Minibinder design against a Flavobacterium thiosulfate sulfurtransferase

An arginine sits in a loop of this thiosulfate sulfurtransferase from Flavobacterium, followed by a serine, a glycine and two more basic residues. What should a helical, 63-residue minibinder offer such a surface? All structures and binding effects here are predictions from a model, and none is an experimental finding.

Target sequence: MKSKILFSTIFFFTLFFSYAQIKTVEVNAFAKEIKTTQKPQILDVRTPEEFAGGHIDNAANIDWQNENFVKNTEKLDKNKPVYVYCRSGKRSLKASEKLEELGFKKIYNLDGGYLQWNAESTKTAK

Starting binder: SKIEKLKKEVKNLEDDAIYLFRLAKKYPKDKKARELYRETKIKFNIVMIKLFIAIIELEKEEQ

Structure prediction before any mutation:
């Protein structure tokens, strides 16, 4: 009864807490998720200059490196999926971790960022 | 400022290169990730040189 029950209880508890809401997905999976979601919350966490140079359609720009990042995300719905990307995936992973801390339930991070998105887009569409 | 913008871009390019190197290792058949890594390294070096020049120019103006 002692250690076996305790380990089973701890495993369920840790599994429950480790039920991570951040999924880092490749470009094709990211695109598919967005396409099948009505009015998806797409978050570009790059600088405004990077955003102006090209971005995913319907993305909102909230710069991760801006001191008001947390305040600027208050308008997002924490109970709906958020699709986060940056240039390569590093800033957006950091932003995703912050969003999880803020209570966002489902977060998709784009592996390879806008660099991979743009490369794939030029292959298949104009 | 010019120097602060360049410092930020250097940091972002360094982070990009680290991330893209990891991505290229994770998906070794994906040539695009390796290509992006190499391009990012080149841009990092260029921006580092621009930053160094900007710092030297500022120091000359203070003289």
């Amino acid at each position: 009864m002692k250690s076996k029950i305790l380990f089973s209880t701890i495993f369920f508890f840790t599994l429950f807490f480790s039920y991570a809401q951040i999924k880092t997905v490749e470009v094709n999976a990211f695109a598919k998720e967005i396409k099948t979601t009505q009015k998806p919350q797409i978050l570009d966490v790059r600088t405004p200059e990077e955003f102006a140079g090209g971005h995913i359609d319907n993305a909102a720009n909230i710069d991760w490196q801006n001191e008001n990042f947390v305040k600027n995300t208050e308008k997002l719905d924490k109970n709906k999926p958020v699709y986060v990307y940056c240039r390569s995936g590093k800033r957006s992973l950091k932003a995703s971790e912050k969003l999880e801390e803020l209570g966002f339930k489902k977060i998709y991070n784009l592996d390879g960022g806008y660099l991979q998105w743009n490369a794939e887009s030029t292959k298949t569409a104009k | 400022s010019k120097i602060e913008k360049l410092k930020k871009e250097v940091k972002n390019l360094e982070d990009d290169a680290i991330y893209l190197f990891r991505l290229a290792k994770k998906y070794p058949k994906d040539k695009k990730a390796r290509e992006l890594y190499r391009e990012t390294k080149i841009k990092f070096n260029i921006v580092m040189i621009k930053l160094f020049i900007a710092i030297i120019e500022l120091e000359k103006e203070e003289q």

Each trial makes one or more swaps in the template, the best binder so far. The first template is the starting binder, which the model cannot place on the target with confidence.

1. What does K8R do in the binder's first helix? The modelled interface improves, and this becomes the template. The binder now has a credible pose, with R8 lying against the target's T47 and Q65 and forming a salt bridge with D63. The charge is unchanged, so arginine's longer reach and broad, flat tip probably make the difference.

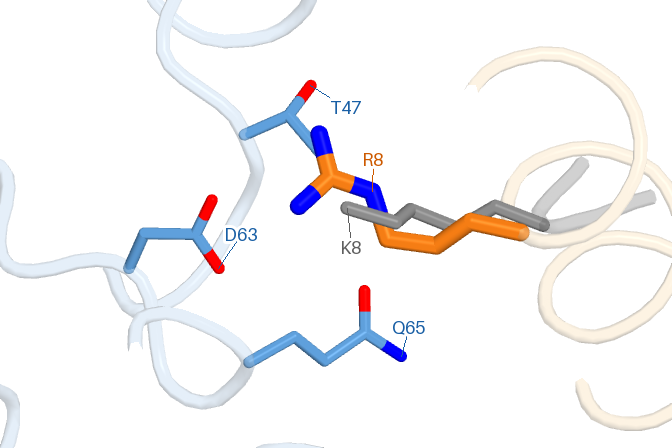
K8R beside the target's T47, D63 and Q65, with the old side chain in gray, the new one in orange and target residues in blue. These views use one predicted model apiece and draw its polar contacts as dashes; the discussion ignores those that don't recur across predictions.

2. How does Y19F fare, further along that helix? Predicted affinity decreases, and the pose becomes uncertain. The binder's Y19 rests on the target's S88, G89, K90 and D111, hydrogen bonding to the last. Phenylalanine lacks only the hydroxyl, which suggests that a polar tip suits this spot.

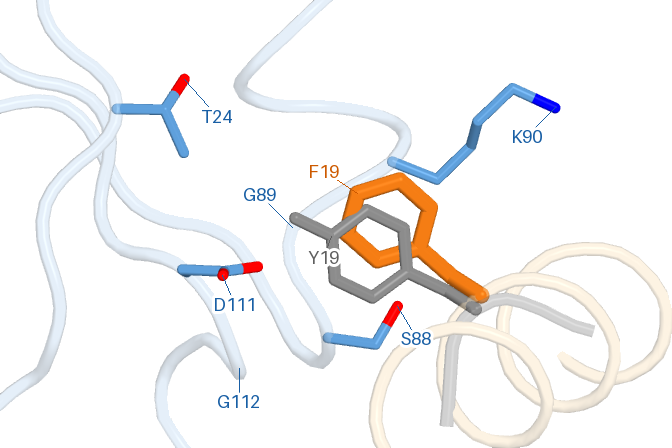
Y19F with the target's S88, G89, K90 and D111.

3. What about L23K, one turn later? It scores below the template. The binder's L23 leans on the target's Q116, and with lysine there the model finds no reliable placement. Trading that nonpolar contact for a charge may be costly in this arrangement.

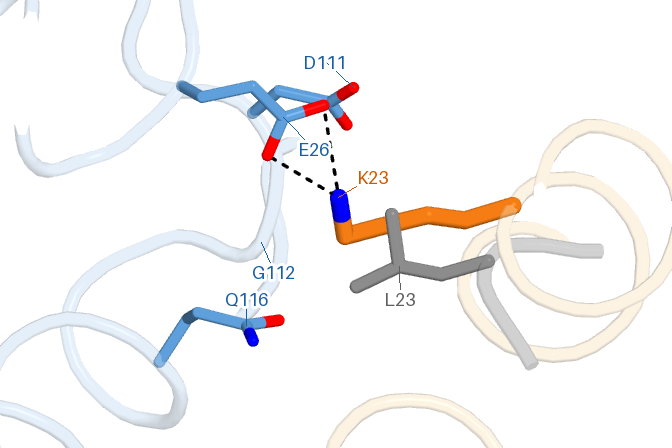
L23K near the target's D111, G112 and Q116.

4. What follows from L13Q+D16S? The modelled interface deteriorates sharply, leaving no dependable pose. The binder's L13 only grazes the target's R87, whereas D16, despite the like charge of the target's E50 nearby, forms a salt bridge with R87 and a hydrogen bond with S88. Losing the aspartate is the likelier cause, though neither swap is tested alone.

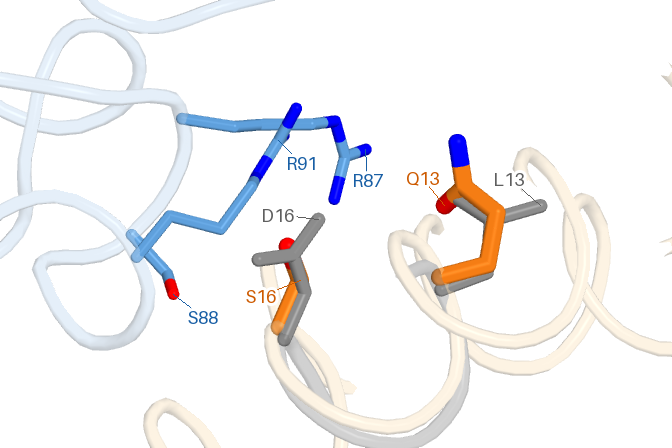
L13Q+D16S laid onto the template's pose, with the target's R87, S88 and R91.

5. How does R8Y+D16G compare? It is far inferior by the score, and its placement is unresolved. The pair removes the charges that bridge to the target's D63 and R87, and glycine also tends to weaken a helix. Either swap could be responsible.

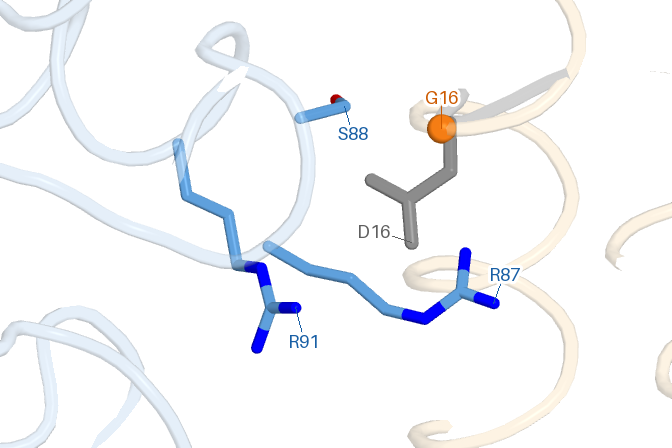
D16G laid onto the template's pose, with the target's R87, S88 and R91.

6. What happens with D15G+L20Y? Predicted affinity decreases steeply, and the binder has no settled position. Its D15 lies against the target's K90, and its L20 against L115. Glycine gives up a side chain while tyrosine may crowd the leucine's space, but their effects cannot be separated.

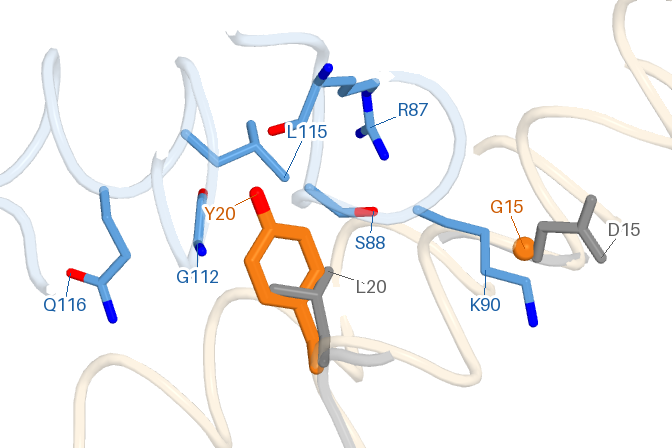
D15G+L20Y laid onto the template's pose, with the target's S88, K90 and L115.

7. And R8Y+N12Y? The pair is predicted to destabilize the complex severely. Besides R8's bridge to the target's D63, it replaces N12, which hydrogen bonds to the target's Q65 and touches R91. No clear pose emerges, perhaps because bulky rings fit this polar patch poorly.

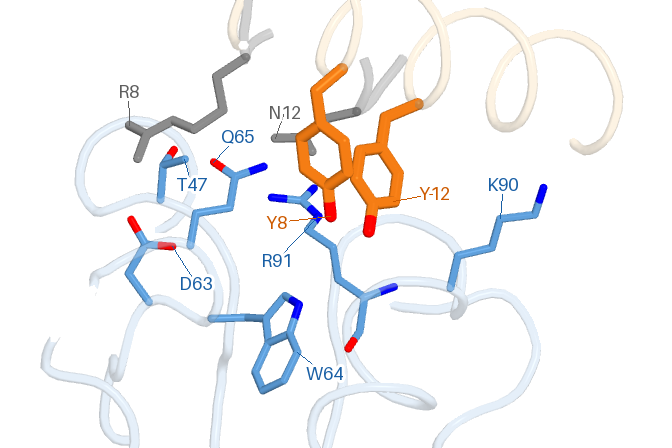
R8Y+N12Y with the target's T47, D63, Q65 and R91.

8. What does K32S+L36F do in the binder's second helix? Predicted affinity increases, and both swaps enter the template. S32 hydrogen bonds to the target's Q116, where lysine touched A119. F36 spreads across the target's L115, Q116 and A119, where leucine reached only L115. Either gain could outweigh the apparent costs: the binder's L20 leaves L115, and its K43 approaches the like-charged R87 of the target.

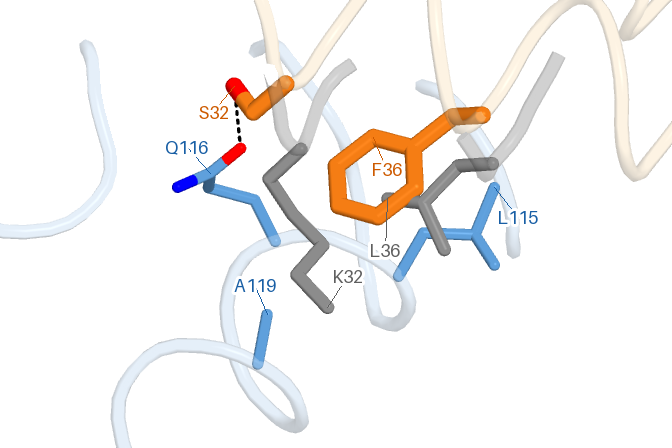
K32S+L36F beside the target's L115, Q116 and A119.

9. How does F36Y+E39Q turn out? It scores far below the template. Tyrosine keeps the target's L115 and Q116 but loses A119, and Q39 gives up glutamate's faint touch on L115. The binder's D15 even gains a salt bridge with the target's K90. A hydroxyl may suit the patch badly, but these modest changes hardly explain so large a drop.

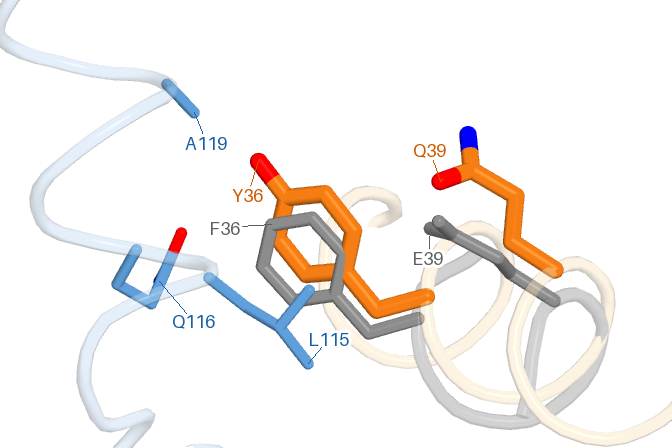
F36Y+E39Q beside the target's L115, Q116 and A119.

10. What comes of L13M+Y19R? The modelled interface deteriorates greatly, and the pose is in doubt. L13 has only a marginal contact with the target's R87, so suspicion falls on arginine, which replaces Y19's ring with a positive charge beside the target's K90. That remains an inference from a paired change.

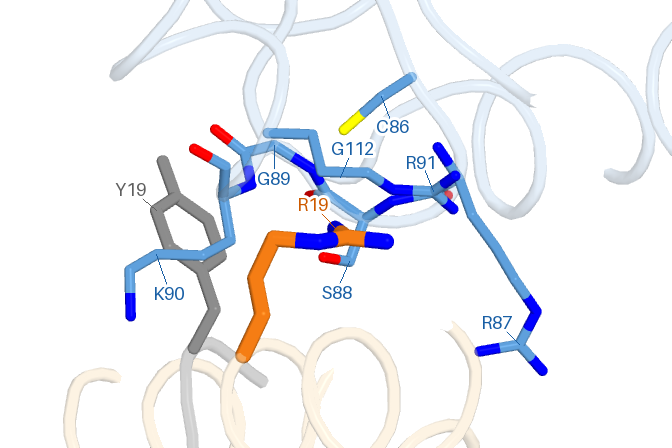
Y19R laid onto the template's pose, with the target's S88, G89, K90 and R91.

11. What about Y19D? Predicted affinity decreases markedly. Aspartate does hydrogen bond to the target's S88 and the backbone of G89 and K90, while the binder's D15 bridges to K90 and its L20 regains L115. However, tyrosine's bond to the target's D111 goes, as does R8's bridge to D63. The new bonds apparently cannot make up for those losses and the missing ring.

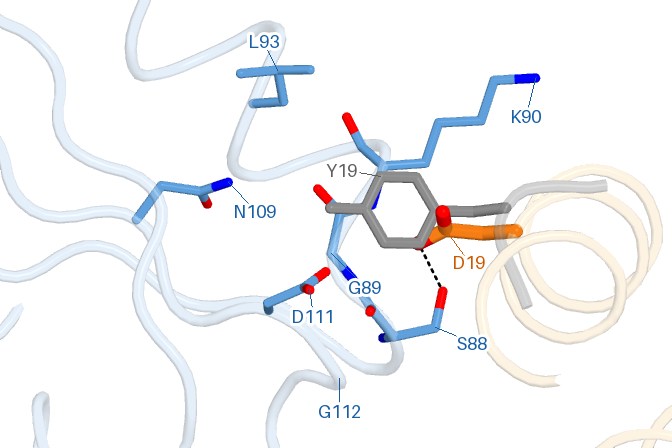
Y19D with the target's S88, G89, K90 and D111.

12. How does I3V+Y19F behave? It is much inferior by the score, with no trustworthy pose. The binder's I3 makes no lasting contact with the target, while phenylalanine again forfeits the hydrogen bond to the target's D111. This agrees with trial 2, although I3V may add to the damage.

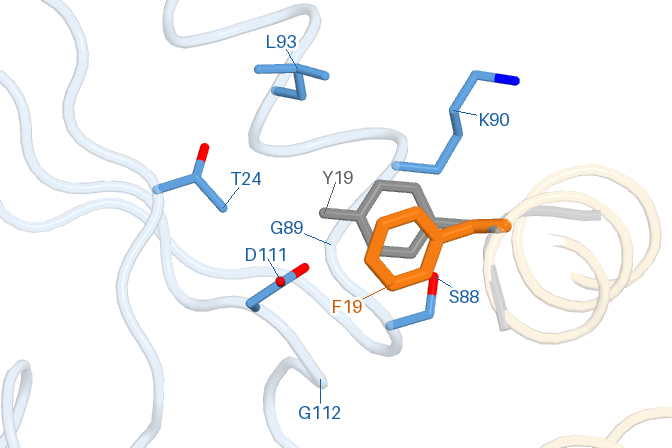
Y19F laid onto the template's pose, with the target's S88, G89, K90 and D111.

13. And Y19V? It is predicted to destabilize the complex strongly, and the model cannot settle on a placement. Valine is probably too short to cover the target's S88, G89 and K90 as tyrosine does, and its branched shape is less comfortable in a helix.

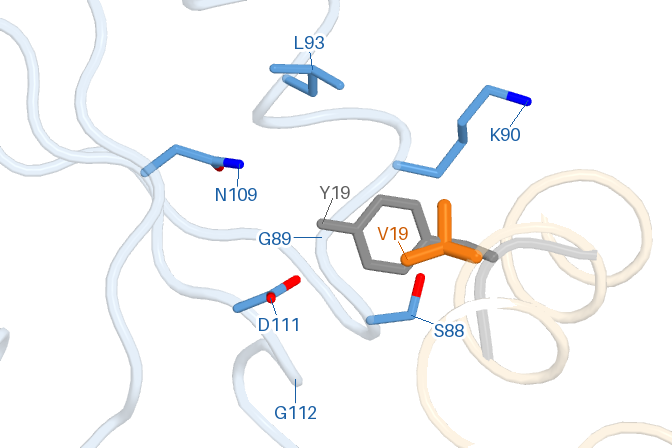
Y19V laid onto the template's pose, with the target's S88, G89, K90 and D111.

14. Where does L20F+E39G lead? It scores well below the template and has no convincing pose. The binder's L20 now sits against the target's S88, and its E39 just brushes L115. A ring might overfill the first position, or glycine might loosen the second helix.

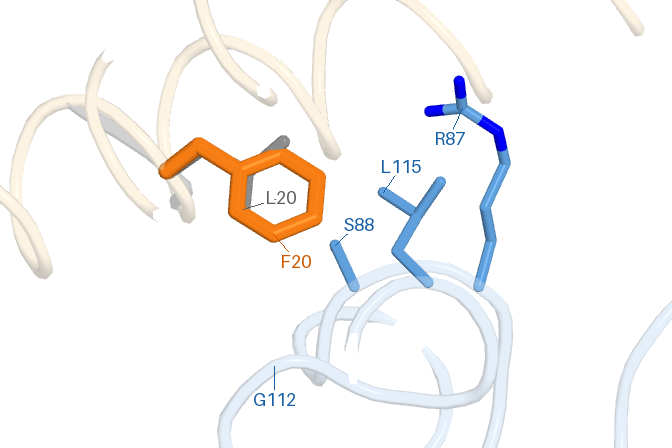
L20F laid onto the template's pose, with the target's R87, S88 and L115.

15. What does F36K do? The modelled interface deteriorates drastically, and the pose is no longer secure. A flexible, charged chain replaces the ring covering the target's L115, Q116 and A119. Since this swap comes alone, it is good evidence that the patch prefers a nonpolar partner.

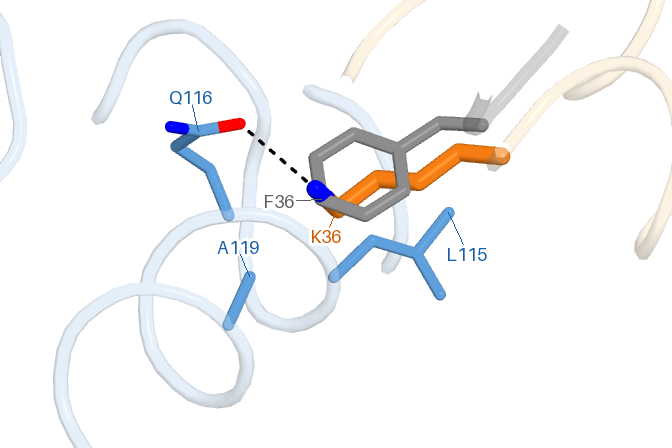
F36K beside the target's L115, Q116 and A119.

16. How does L23K fare in the present template? Predicted affinity increases, and the swap is kept. Leucine here only skims the target's D111 and G112, whereas lysine forms a salt bridge with D111. The binder's K5 also reaches the target's E49, and its K43 is no longer flagged by proximity as clashing in charge with R87, though the hydrogen bonds from Y19 and S32 disappear. Since trial 3, K32S+L36F seems to have shifted the fit, leaving leucine with little to lose.

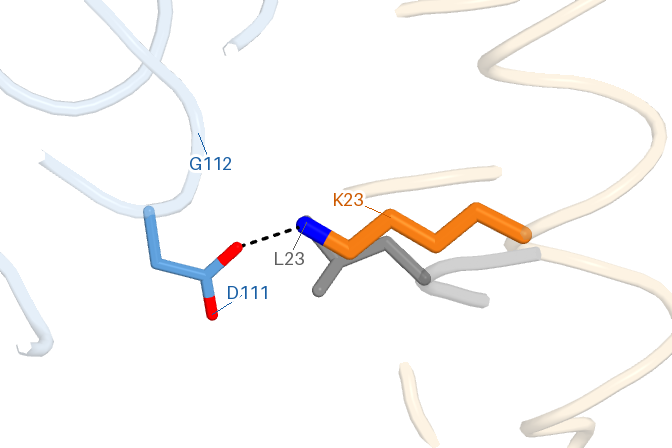
L23K beside the target's D111 and G112.

17. What about R8K+F36K? The pair is far inferior by the score, and the binder's position becomes unclear. It replaces both the arginine at the target's D63 and the ring on L115, Q116 and A119. F36K alone did comparable harm, so this says little new about position 8.

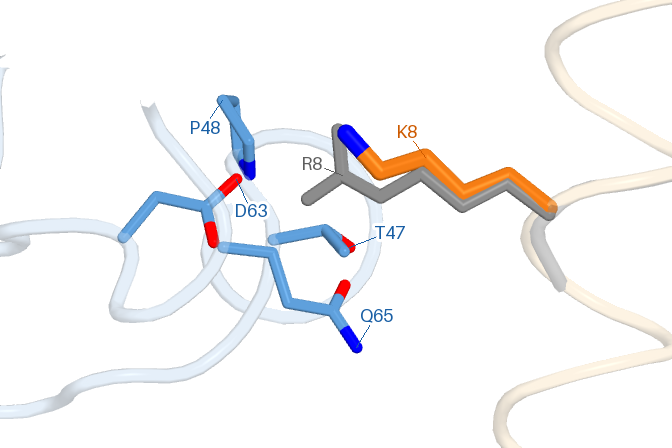
R8K laid onto the template's pose, with the target's T47, D63 and Q65.

18. What happens with Y19L? Predicted affinity decreases. Leucine holds the target's K90 but loses S88 and G89. The binder's D15 picks up K90, but its K5 leaves the target's E49, its L20 leaves S88, and its K43 again nears R87. Y19 has no bond to the target's D111 in this template, so the ring's coverage seems to matter in itself.

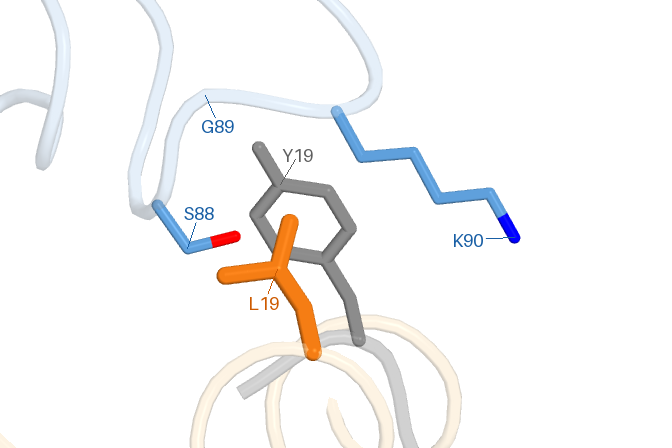
Y19L beside the target's S88, G89 and K90.

19. And R22K+K43E? The pair is predicted to stabilize the complex and is adopted. Neither residue at position 22 keeps any contact with the target. E43 forms a salt bridge with the target's R87, which lysine scarcely touched, and the binder's D15 settles against K90. The charge reversal is the plausible source of the gain, though it is not tested alone.

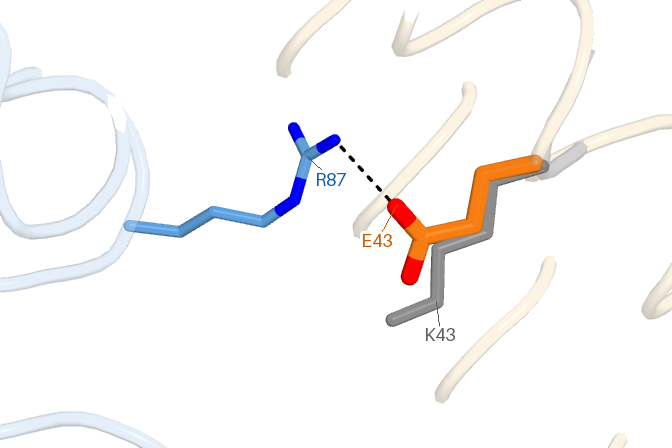
K43E beside the target's R87.

The best design is that of trial 19, which carries K8R+R22K+L23K+K32S+L36F+K43E. It scores far above the starting binder, and its interface is predicted with confidence.

Final binder: SKIEKLKREVKNLEDDAIYLFKKAKKYPKDKSAREFYRETKIEFNIVMIKLFIAIIELEKEEQ

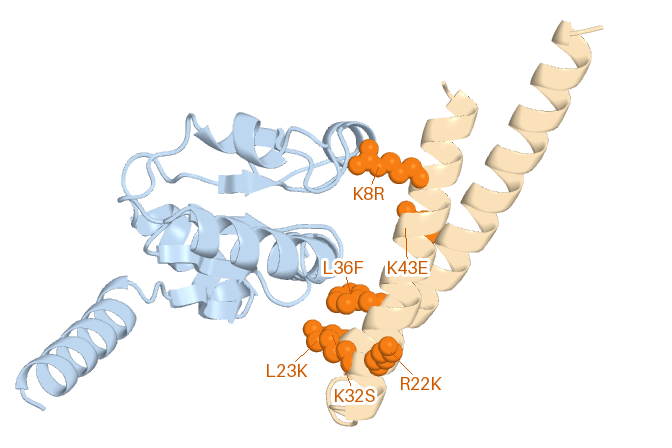
The final complex, with the target in pale blue, the binder in pale orange and the side chains that differ from the start as orange spheres.

What, then, does this target want? The predictions favor matched charges. Around the target's R87, the binder offers acids at positions 16 and 43, a hydrogen bond from T40 and packing from L13. The target's acidic D63, D111 and E49 are met by the binder's R8, K23 and K5, with K23 helping only once K32S+L36F is in place.

The predictions also favor two aromatic side chains: tyrosine at 19, over the target's S88, G89 and K90, and phenylalanine at 36, over L115, Q116 and A119. The binder's N12, D15 and L20 complete the interface, meeting the target's Q65, K90 and S88 respectively.

They argue against replacing Y19, for which every substitute tried scores lower, and against lysine at 36. Less certainly, since these swaps come only in pairs, they argue against removing the acid at 16, placing rings at 8, 12 or 20, and putting glycine into the helices.